Mutating a nanobody against a fungal kinesin light chain

The nanobody covers a mostly helical surface of kinesin light chain from Sordariomyceta, where tryptophans lie among charged side chains and short loops expose their backbone. All structures and binding effects here are computational predictions, with no experimental measurement behind them.

Target, possibly a single domain: MLTSIGNLASTFWKQGRWEEAEKLNIRVLEARKTKLGANHPDTLVSMGNLASTYRIQGRWKEAEKLEVQALEMSKMKLGTDHPDTLASMNDLAGIYWDSTRFEEAKTLMRHCVQLRGVRLGDKHLDYLSAAKTLARWES

Starting nanobody: QVQLQESGGGLVQAGGSLRLSCAASGNIFDIDHVGWYRQAPGKEREFVAAIPDAGGWAYADSVKGRFTISRDNAKNTVYLQMNSLKPEDTAVYYCASMKDSYWGQGTQVTVSS

Predicted complex (target, then binder):
Amino acid sequence: MLTSIGNLASTFWKQGRWEEAEKLNIRVLEARKTKLGANHPDTLVSMGNLASTYRIQGRWKEAEKLEVQALEMSKMKLGTDHPDTLASMNDLAGIYWDSTRFEEAKTLMRHCVQLRGVRLGDKHLDYLSAAKTLARWES
Amino acid sequence: QVQLQESGGGLVQAGGSLRLSCAASGNIFDIDHVGWYRQAPGKEREFVAAIPDAGGWAYADSVKGRFTISRDNAKNTVYLQMNSLKPEDTAVYYCASMKDSYWGQGTQVTVSS
């Protein structure tokens, strides 16, 4: 049931129905916190989905709050250089960039690129994507 | 280096109209969620309008019924038609892709009372 509601939220998000997606994502996030706990991987995914919904609406402070929480929990549960932790770091850097916090964004993205290079290798698509973004920001 | 270029800003009286253009030097439709954001003096950037991934149009409540986003595939350009302008619409307007965190340079819109 929660997975089906999450899928509908994703459909609404792709359709630009971001207020409707937000309402469903909040329901899923709160239910997963209660049933699975705040640190459960599915709960962290729900945090990221809600942050993405806030981000596209320009609600960067709300997006940052959730993504910082998700990043910190991912560091504790999975480790500081786990691929999912690095994905959260990448997303937080994007939020900083979009909210005109350029130096914070670049500092965080440099760290993400370095760790992705070490953990995944310099031919991995996630590394290449982050490196391309960083190069654009520093140009 | 910049792949999004805004134009069409200017000074207009309240009640007037302007059309903003966002021209891409690459394929703009490889850039998900192309949209318009604005920043008024002393305020944070805010969402105005976008073309979502699945097609269609999205608008902030403050501009619904007054602003229309559209695109011209042949010109690789996204437009923002702004009607019934108010002094509160005064801002720098940015064309952006949120998925790529890519922002244009902005174009100034000033609405006089």
């Amino acid at each position: 049931m929660l997975t089906s509601i999450g899928n509908l939220a994703s459909t609404f998000w792709k359709q630009g129905r971001w207020e409707e997606a937000e309402k469903l994502n909040i329901r899923v996030l709160e239910a997963r916190k209660t049933k699975l706990g705040a640190n459960h991987p599915d709960t962290l995914v729900s945090m990221g989905n809600l942050a993405s919904t806030y981000r596209i609406q320009g609600r960067w402070k709300e997006a940052e709050k959730l993504e910082v929480q998700a990043l910190e929990m991912s560091k504790m549960k999975l480790g500081t250089d786990h691929p999912d932790t690095l994905a959260s770091m990448n997303d937080l850097a994007g939020i900083y960039w979009d909210s005109t916090r350029f130096e914070e964004a670049k500092t965080l993205m440099r760290h993400c690129v370095q760790l992705r290079g070490v953990r995944l290798g310099d031919k991995h698509l996630d590394y290449l994507s982050a490196a391309k973004t960083l190069a654009r920001w520093e140009s | 280096q910049v792949q999004l270029q805004e134009s069409g800003g200017g000074l207009v009286q309240a009640g007037g109209s302007l059309r903003l253009s966002c021209a891409a030097s690459g394929n703009i439709f490889d850039i998900d969620h192309v949209g318009w954001y604005r920043q008024a003096p002393g305020k944070e950037r805010e969402f105005v309008a976008a073309i979502p991934d699945a097609g269609g149009w999205a608008y902030a409540d403050s501009v619904k019924g007054r602003f229309t986003i559209s695109r011209d595939n042949a010109k690789n350009t996204v437009y923002l038609q702004m009607n019934s302008l108010k002094p509160e619409d005064t801002a720098v307007y940015y064309c952006a892709s949120m998925k790529d965190s890519y922002w244009g340079q902005g174009t100034q819109v000033t609405v006089s009372s």

Numbering is sequential along each chain and follows no antibody scheme. At the start, the binder's CDR2 loop lies against target Lys14, Gln15, Gly16 and Trp18, its CDR3 reaches target Arg55, Asp98 and Arg136, and its framework covers target Trp60. Each mutant is compared with its parent, the best design so far. All mutations are in the binder, and target residues are marked as such.

1. Q: Could Phe29Ile, Trp57Ala and Lys99Met weaken the interaction with the target? A: Unlikely; they are predicted to strengthen it, and this mutant becomes the parent. Lys99 in CDR3 has no lasting contact, whereas methionine rests against target Trp13 and Arg55. An uncharged chain plausibly suits a tryptophan ring and a nearby positive charge better than lysine does. Positions 29 in CDR1 and 57 in CDR2 have no stable partner before or after, though they may contribute indirectly.

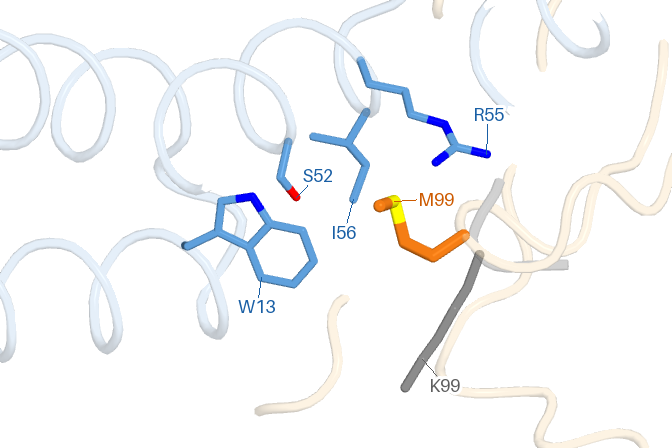
Lys99Met beside target Trp13, Ser52, Arg55 and Ile56, with the old side chain gray, the new one orange and target residues blue. Each close-up shows one of several predicted models, with close polar atoms joined by dashes; some don't hold up in repeat predictions, and the text doesn't count them.

2. Q: Are Pro52Arg and Gly55Lys a help, a hindrance, or neither for binding? A: A large predicted hindrance. In CDR2, Pro52 lies against target Gln15 and Gly16. Arginine keeps only the latter, hydrogen bonding to its backbone, and Lys55 finds no partner. Binder Asp53 and Ala54 lose their backbone hydrogen bonds to target Lys14, suggesting that the long side chains displace the loop.

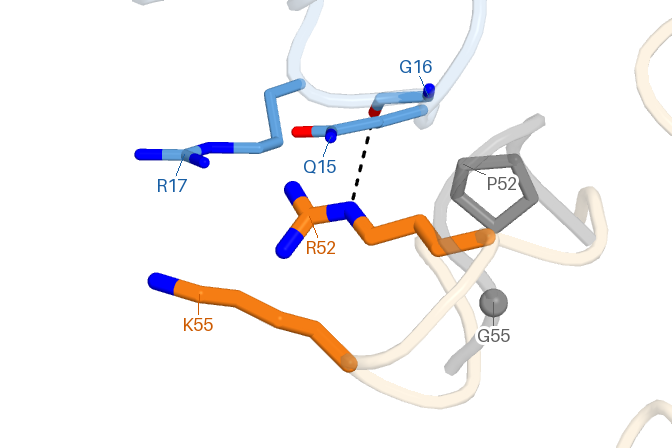
Pro52Arg and Gly55Lys near target Gln15, Gly16 and Arg17, with the parent overlaid on the mutant's pose.

3. Q: Verdict on Met98Arg, Ser101Tyr and Tyr102Trp? A: Predicted to be strongly detrimental. In the parent's CDR3, Met98 touches target Trp18 and Ile56, Ser101 hydrogen bonds to target Arg55 and Asp98, and Tyr102 leans on target Arg136. The mutant cannot be placed reliably, so its contacts are unknown. Putting charge against a hydrophobic patch and giving up serine's bonds are possible costs.

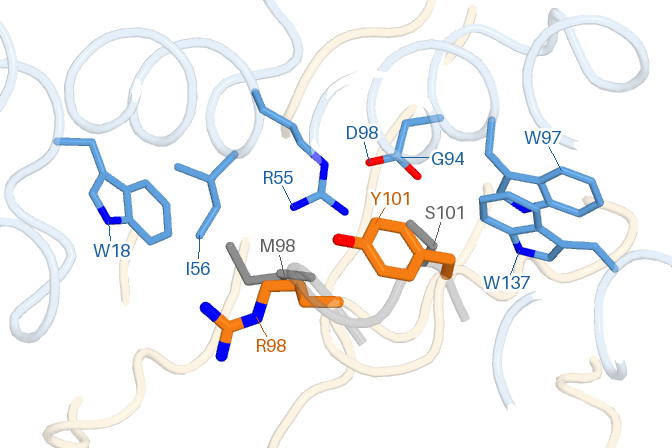
Ser101Tyr and Met98Arg with target Trp18, Arg55, Ile56, Trp97 and Asp98.

4. Q: Which bin takes Met99Gln, Asp100Glu and Ser101Trp: stronger binder, weaker binder, or no change? A: Weaker binder, as modelled. Gln99 only grazes target Trp13 and Arg55, where methionine sits snugly. Trp101 trades serine's hydrogen bonds to target Arg55 and Asp98 for broader packing that reaches target Trp137, and Glu100 adds a salt bridge to target Arg136. Framework Arg45 and Phe47 both lose contacts, so the local gains may come at the expense of the overall fit.

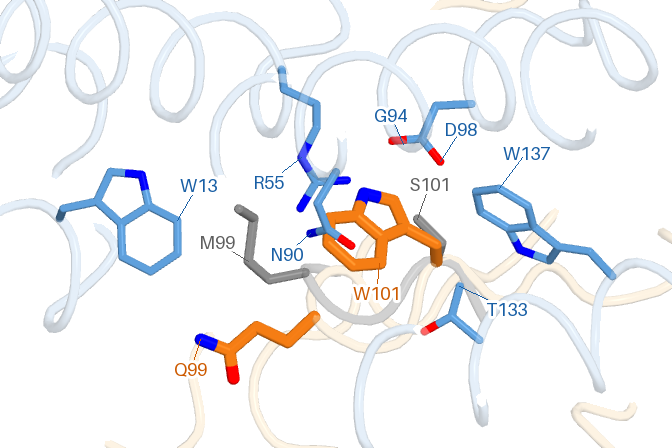
Ser101Trp and Met99Gln among target Trp13, Arg55, Asn90, Asp98 and Trp137.

5. Q: Could Pro52Tyr, Gly55Ser and Ala58Trp weaken the interaction? A: Yes, they are expected to weaken it greatly. The parent's compact Pro52 and Ala58 fit against the target's turn from Gln15 to Trp18, while Gly55 stays clear. No dependable complex emerges for the mutant. The aromatic rings may overcrowd CDR2, but there are no new contacts to confirm this.

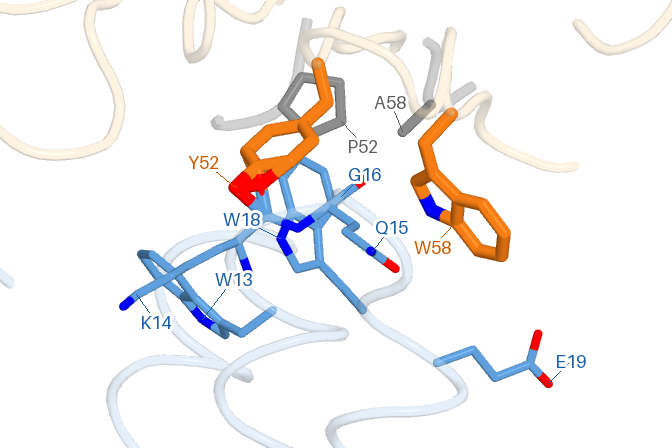
Pro52Tyr and Ala58Trp beside target Lys14, Gln15, Gly16 and Trp18.

6. Q: Would you call Ile28Thr, Ala50Leu and Asp100Asn a help, a hindrance, or neither? A: A major hindrance, by prediction. In the parent, Ile28 in CDR1 brushes target Lys132, Ala50 in CDR2 brushes target Trp18, and Asp100 bonds through its backbone to target Arg136. The mutant's placement is uncertain, and these modest contacts do not explain so large a drop.

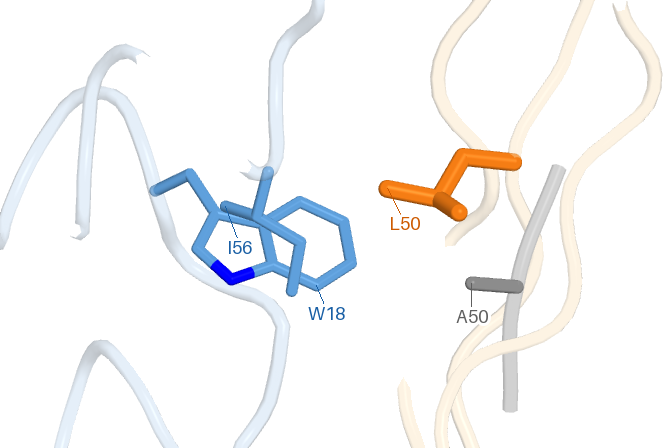
Ala50Leu with target Trp18 and Ile56.

7. Q: Verdict on Ala50Thr, Pro52Phe and Ser101Asn? A: Computed to be highly detrimental. The mutations alter a light touch on target Trp18, proline's fit against target Gln15 and Gly16, and serine's hydrogen bonds to target Arg55 and Asp98. No trustworthy arrangement results. Alongside mutants 2 to 5, this suggests limited room at positions 52 and 101, although neither is tested alone.

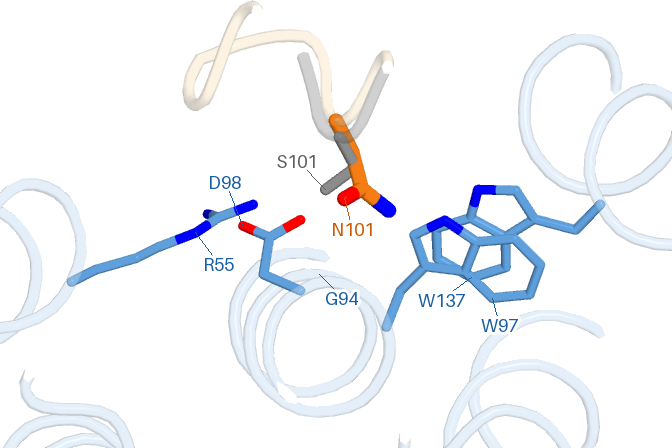
Ser101Asn, overlaid on the parent's pose, near target Arg55, Trp97 and Asp98.

8. Q: Where do Asp53Glu, Gly55Asn and Tyr102Ser belong: stronger binder, weaker binder, or no change? A: A weaker binder is predicted. Glu53 preserves the backbone hydrogen bond to target Lys14, and Asn55 gains only a glancing contact with target Gln15. Ser102 scarcely reaches target Arg136, and neighbouring Ser101 loses its bond to target Asp98. Removing the tyrosine ring, a good flat surface for arginine to lie against, is a plausible cause.

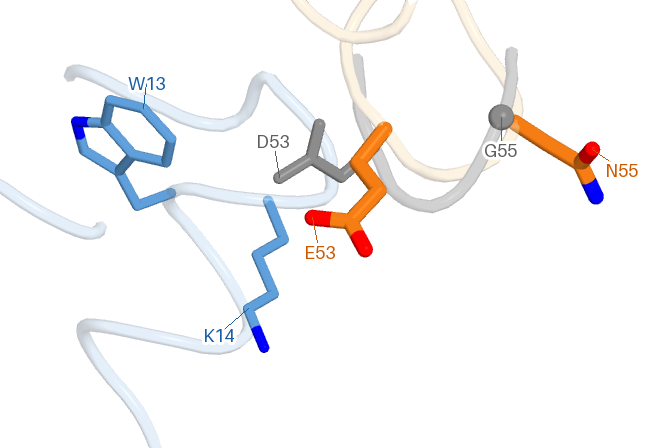
Asp53Glu and Gly55Asn near target Trp13 and Lys14.

9. Q: Could Gly55Ser, Asp100Leu and Tyr102His weaken the interaction? A: Yes, that is the prediction. Position 55 still has no partner, Leu100 retains the backbone bond to target Arg136, and His102 keeps the packing on that arginine while adding a hydrogen bond. The cost may lie elsewhere: binder Asp53 and Ala54 lose their backbone bonds to target Lys14, and Ser101 its bond to target Asp98.

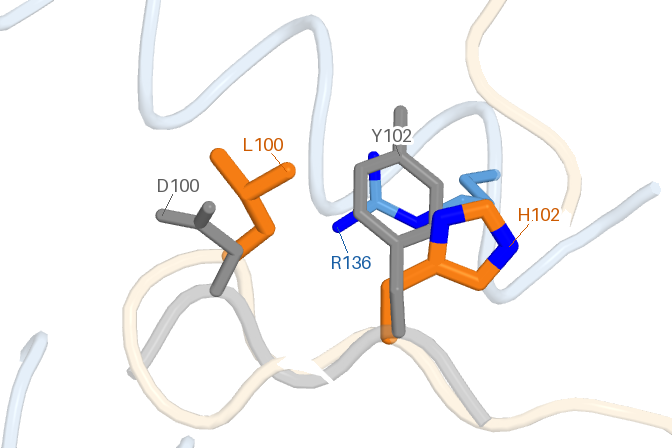
Tyr102His and Asp100Leu beside target Arg136.

10. Q: Are Pro52Thr, Ala58Gly and Met98Pro a help, a hindrance, or neither? A: A predicted help, making this the new parent. Thr52 exchanges proline's contacts for packing on target Lys14 and a hydrogen bond to its backbone, perhaps replacing the bonds that Asp53 and Ala54 give up. Gly58 eases away from target Gly16 and Trp18. Pro98 leaves target Trp18 and Ile56 to touch target Asp98 and bond through its backbone to target Arg55, while Ala50 settles on the vacated patch. The loops appear to reseat together, so no single mutation earns the credit.

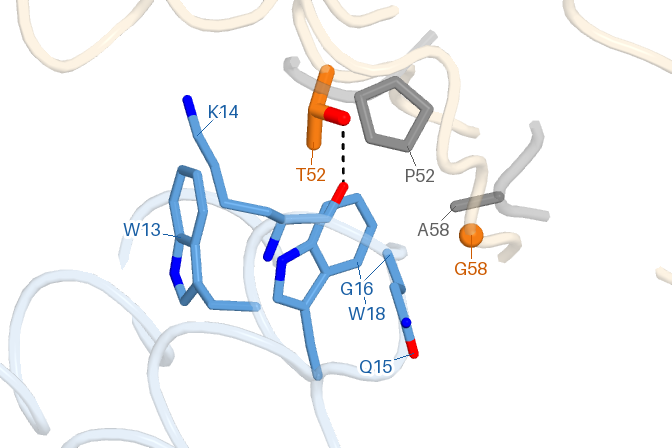
Pro52Thr and Ala58Gly with target Lys14, Gln15, Gly16 and Trp18.

11. Q: Verdict on Thr52Val, Asp53Tyr and Tyr102Phe? A: Severely detrimental, as modelled. Valine resembles threonine in shape and touches target Lys14 and Trp18, but lacks a hydroxyl and loses the bond to the target backbone. Tyr53 forfeits the salt bridge that Asp53 makes with target Lys14 in this parent. Phe102 still rests on target Arg136, so the polar losses in CDR2 seem the likelier cause.

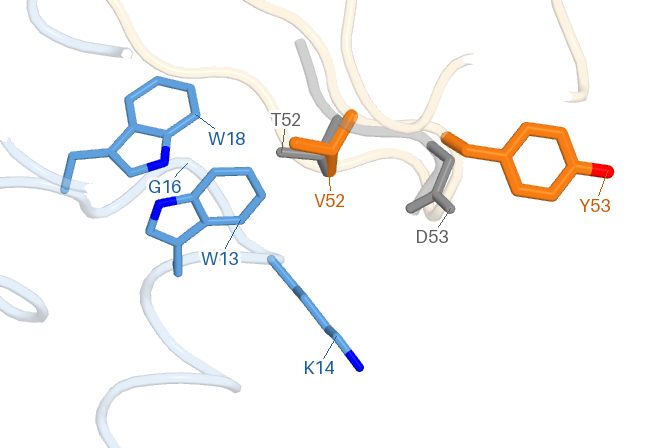
Thr52Val and Asp53Tyr near target Trp13, Lys14, Gly16 and Trp18.

12. Q: Which bin takes Asp53Glu, Gly56Arg and Asp100Glu: stronger, weaker, or no change? A: Much weaker predicted binding. Glu53 keeps the negative charge yet loses the salt bridge to target Lys14. Where Gly56 in CDR2 only skims the surface, arginine presses on target Gln15 and brings positive charge near target Arg17, probably causing repulsion. A backbone bond from Glu100 to target Arg136 apparently cannot compensate.

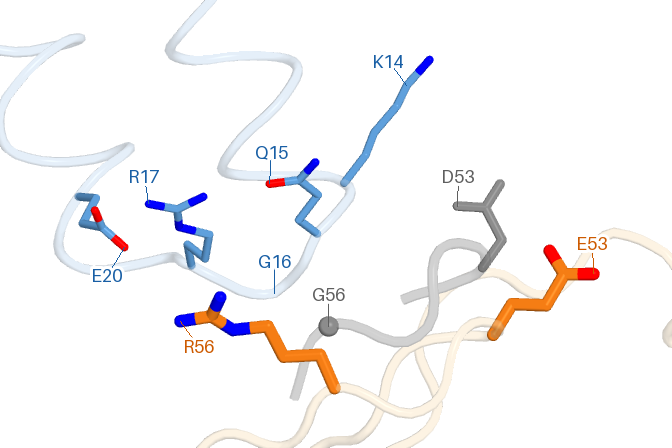
Gly56Arg and Asp53Glu beside target Lys14, Gln15 and Arg17.

13. Q: Could Gly56Ser, Gly58Asn and Met99Tyr weaken the interaction? A: Yes, they are expected to. Ser56 and Asn58 turn faint contacts into hydrogen bonds with the backbone of target Gln15 and Gly16. However, Thr52 loses its bond to target Lys14, and Tyr37 and Ala50 stop packing against target Ile56. Tyr99 keeps target Trp13 and Ser52 but releases target Arg55. The added bonds seem to displace more useful contacts.

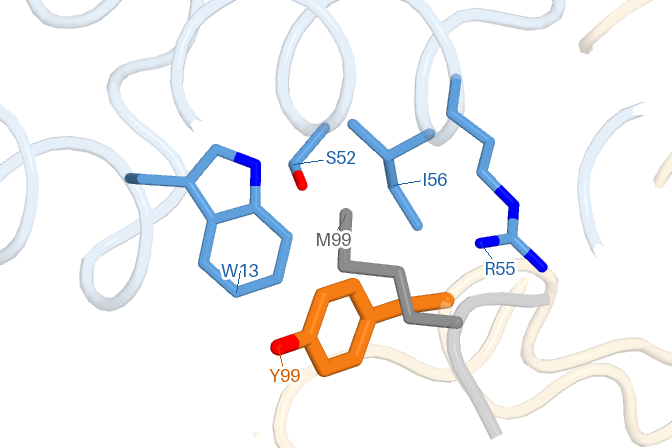
Met99Tyr among target Trp13, Ser52, Arg55 and Ile56.

14. Q: Would Asp53Glu, Gly56Ser and Asp100Glu be a help, a hindrance, or neither? A: A large computed hindrance. Ser56 merely brushes target Gln15, and Glu100 gains the backbone bond to target Arg136, but both Glu53 and Thr52 lose hold of target Lys14. Only position 56 differs from mutant 12, so repulsion from arginine is not needed for a large drop. The lost salt bridge is a shared suspect.

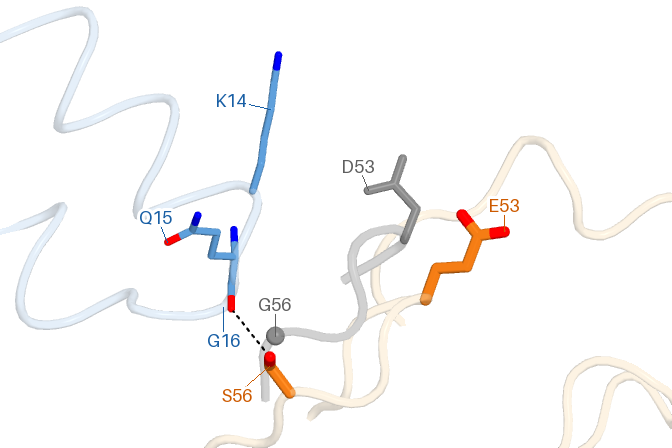
Gly56Ser and Asp53Glu with target Lys14, Gln15 and Gly16.

15. Q: Verdict on Asp53Ile, Gly56Pro and Tyr102Trp? A: Predicted to be very detrimental. Pro56 gains packing against target Gln15, and Trp102 stays on target Arg136. Isoleucine cannot form the salt bridge to target Lys14, and Thr52's hydrogen bond to that residue also disappears. Once more, nonpolar contact seems a poor substitute for the polar hold on this lysine.

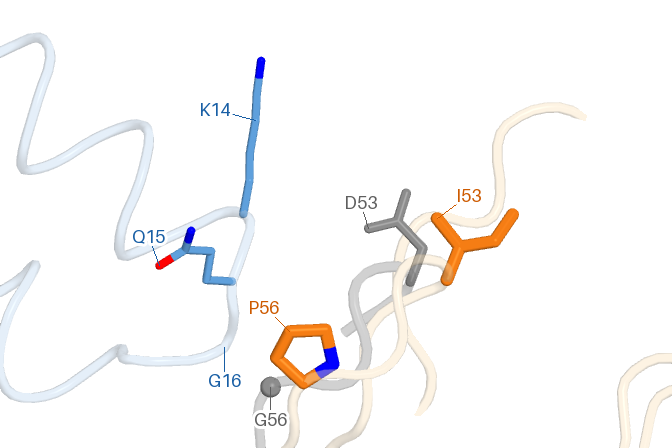
Gly56Pro and Asp53Ile near target Lys14, Gln15 and Gly16.

16. Q: How do Ala50Tyr and Ala54Gly sort: stronger binder, weaker binder, or no change? A: Stronger binder, by prediction, and the mutant becomes the parent. Tyr50 meets target Trp18 and Ile56 as alanine does, but its ring presumably covers more of this hydrophobic patch, offsetting packing lost by binder His33 and Tyr37. Position 54 still only grazes target Lys14, while Gly56 gains a backbone hydrogen bond to it. Glycine's flexibility may allow that adjustment, so either mutation could contribute.

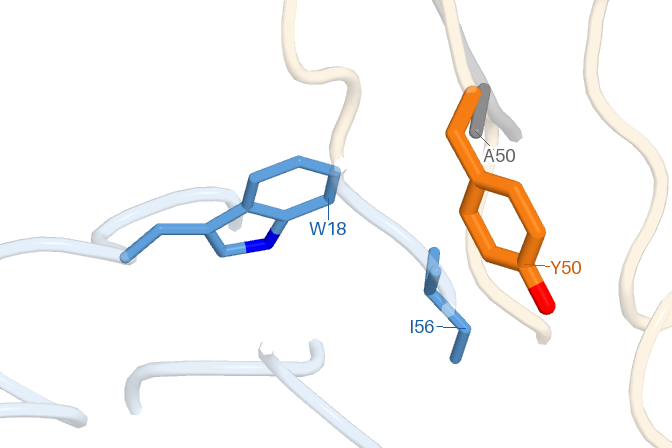
Ala50Tyr beside target Trp18 and Ile56.

17. Q: Could Pro98Ser and Tyr102His weaken the interaction? A: Yes, the predicted weakening is large. In the parent, Pro98 bonds through its backbone to target Arg55, and Tyr102 both lies against and hydrogen bonds to target Arg136. The mutant has no reliable placement. Proline may help shape CDR3 in this parent, but Tyr102His also appears in mutant 9 and could share the blame.

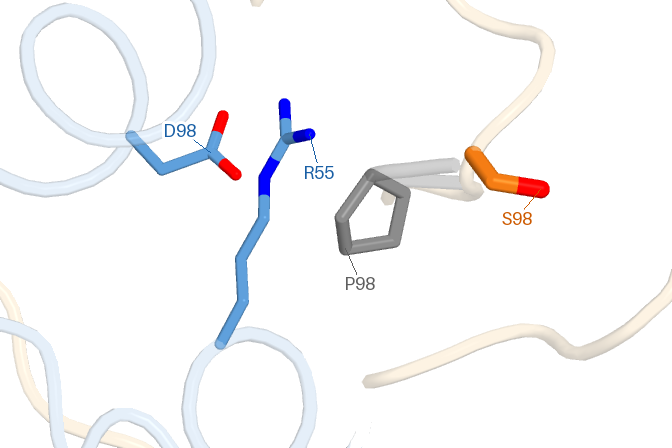
Pro98Ser, overlaid on the parent's pose, with target Arg55 and Asp98.

The best design is mutant 16, predicted to bind far better than the start, with a confidently modelled interface. It carries Phe29Ile, Ala50Tyr, Pro52Thr, Ala54Gly, Trp57Ala, Ala58Gly, Met98Pro and Lys99Met.

Its sequence: QVQLQESGGGLVQAGGSLRLSCAASGNIIDIDHVGWYRQAPGKEREFVAYITDGGGAGYADSVKGRFTISRDNAKNTVYLQMNSLKPEDTAVYYCASPMDSYWGQGTQVTVSS

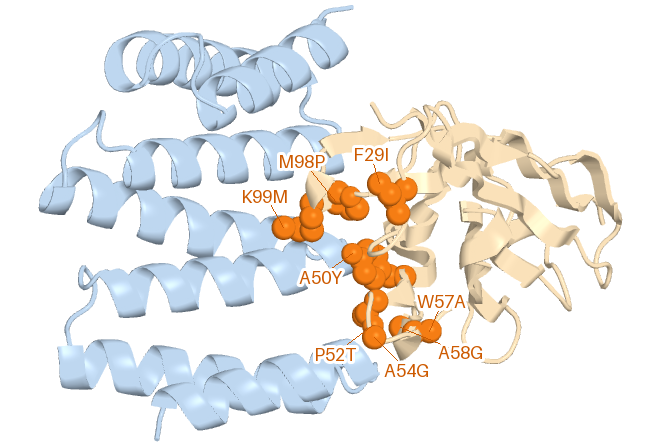
The final complex, with the target pale blue, the binder pale orange and side chains that differ from the start as orange spheres.

For this target, the predictions favor hydrophobic cover beside a compact, hydrogen-bonding CDR2. Tyr50 supplies a ring for target Trp18 and Ile56, and Met99 a flexible nonpolar chain for target Ser52 and Ile56. A small hydroxyl side chain at 52 and glycine at 56 engage the backbone of target Lys14, with glycines at 54, 55 and 58 keeping the loop slim. Asp53 is favored too, although its salt bridge is not among the final design's main contacts.

In CDR3, the predictions favor proline at 98 by target Arg55, and aspartate at 100, a small serine at 101 and tyrosine at 102 by target Arg136. Framework Tyr37, Arg45, Phe47 and Trp103, never varied, carry the interface across target Trp18, Trp60 and Asp98.

They disfavor bulky residues at 52 and 101, added positive charge in CDR2, and new contacts that cost the hold on target Lys14 or Asp98. Because every mutant combines mutations, these preferences are best supported as a set.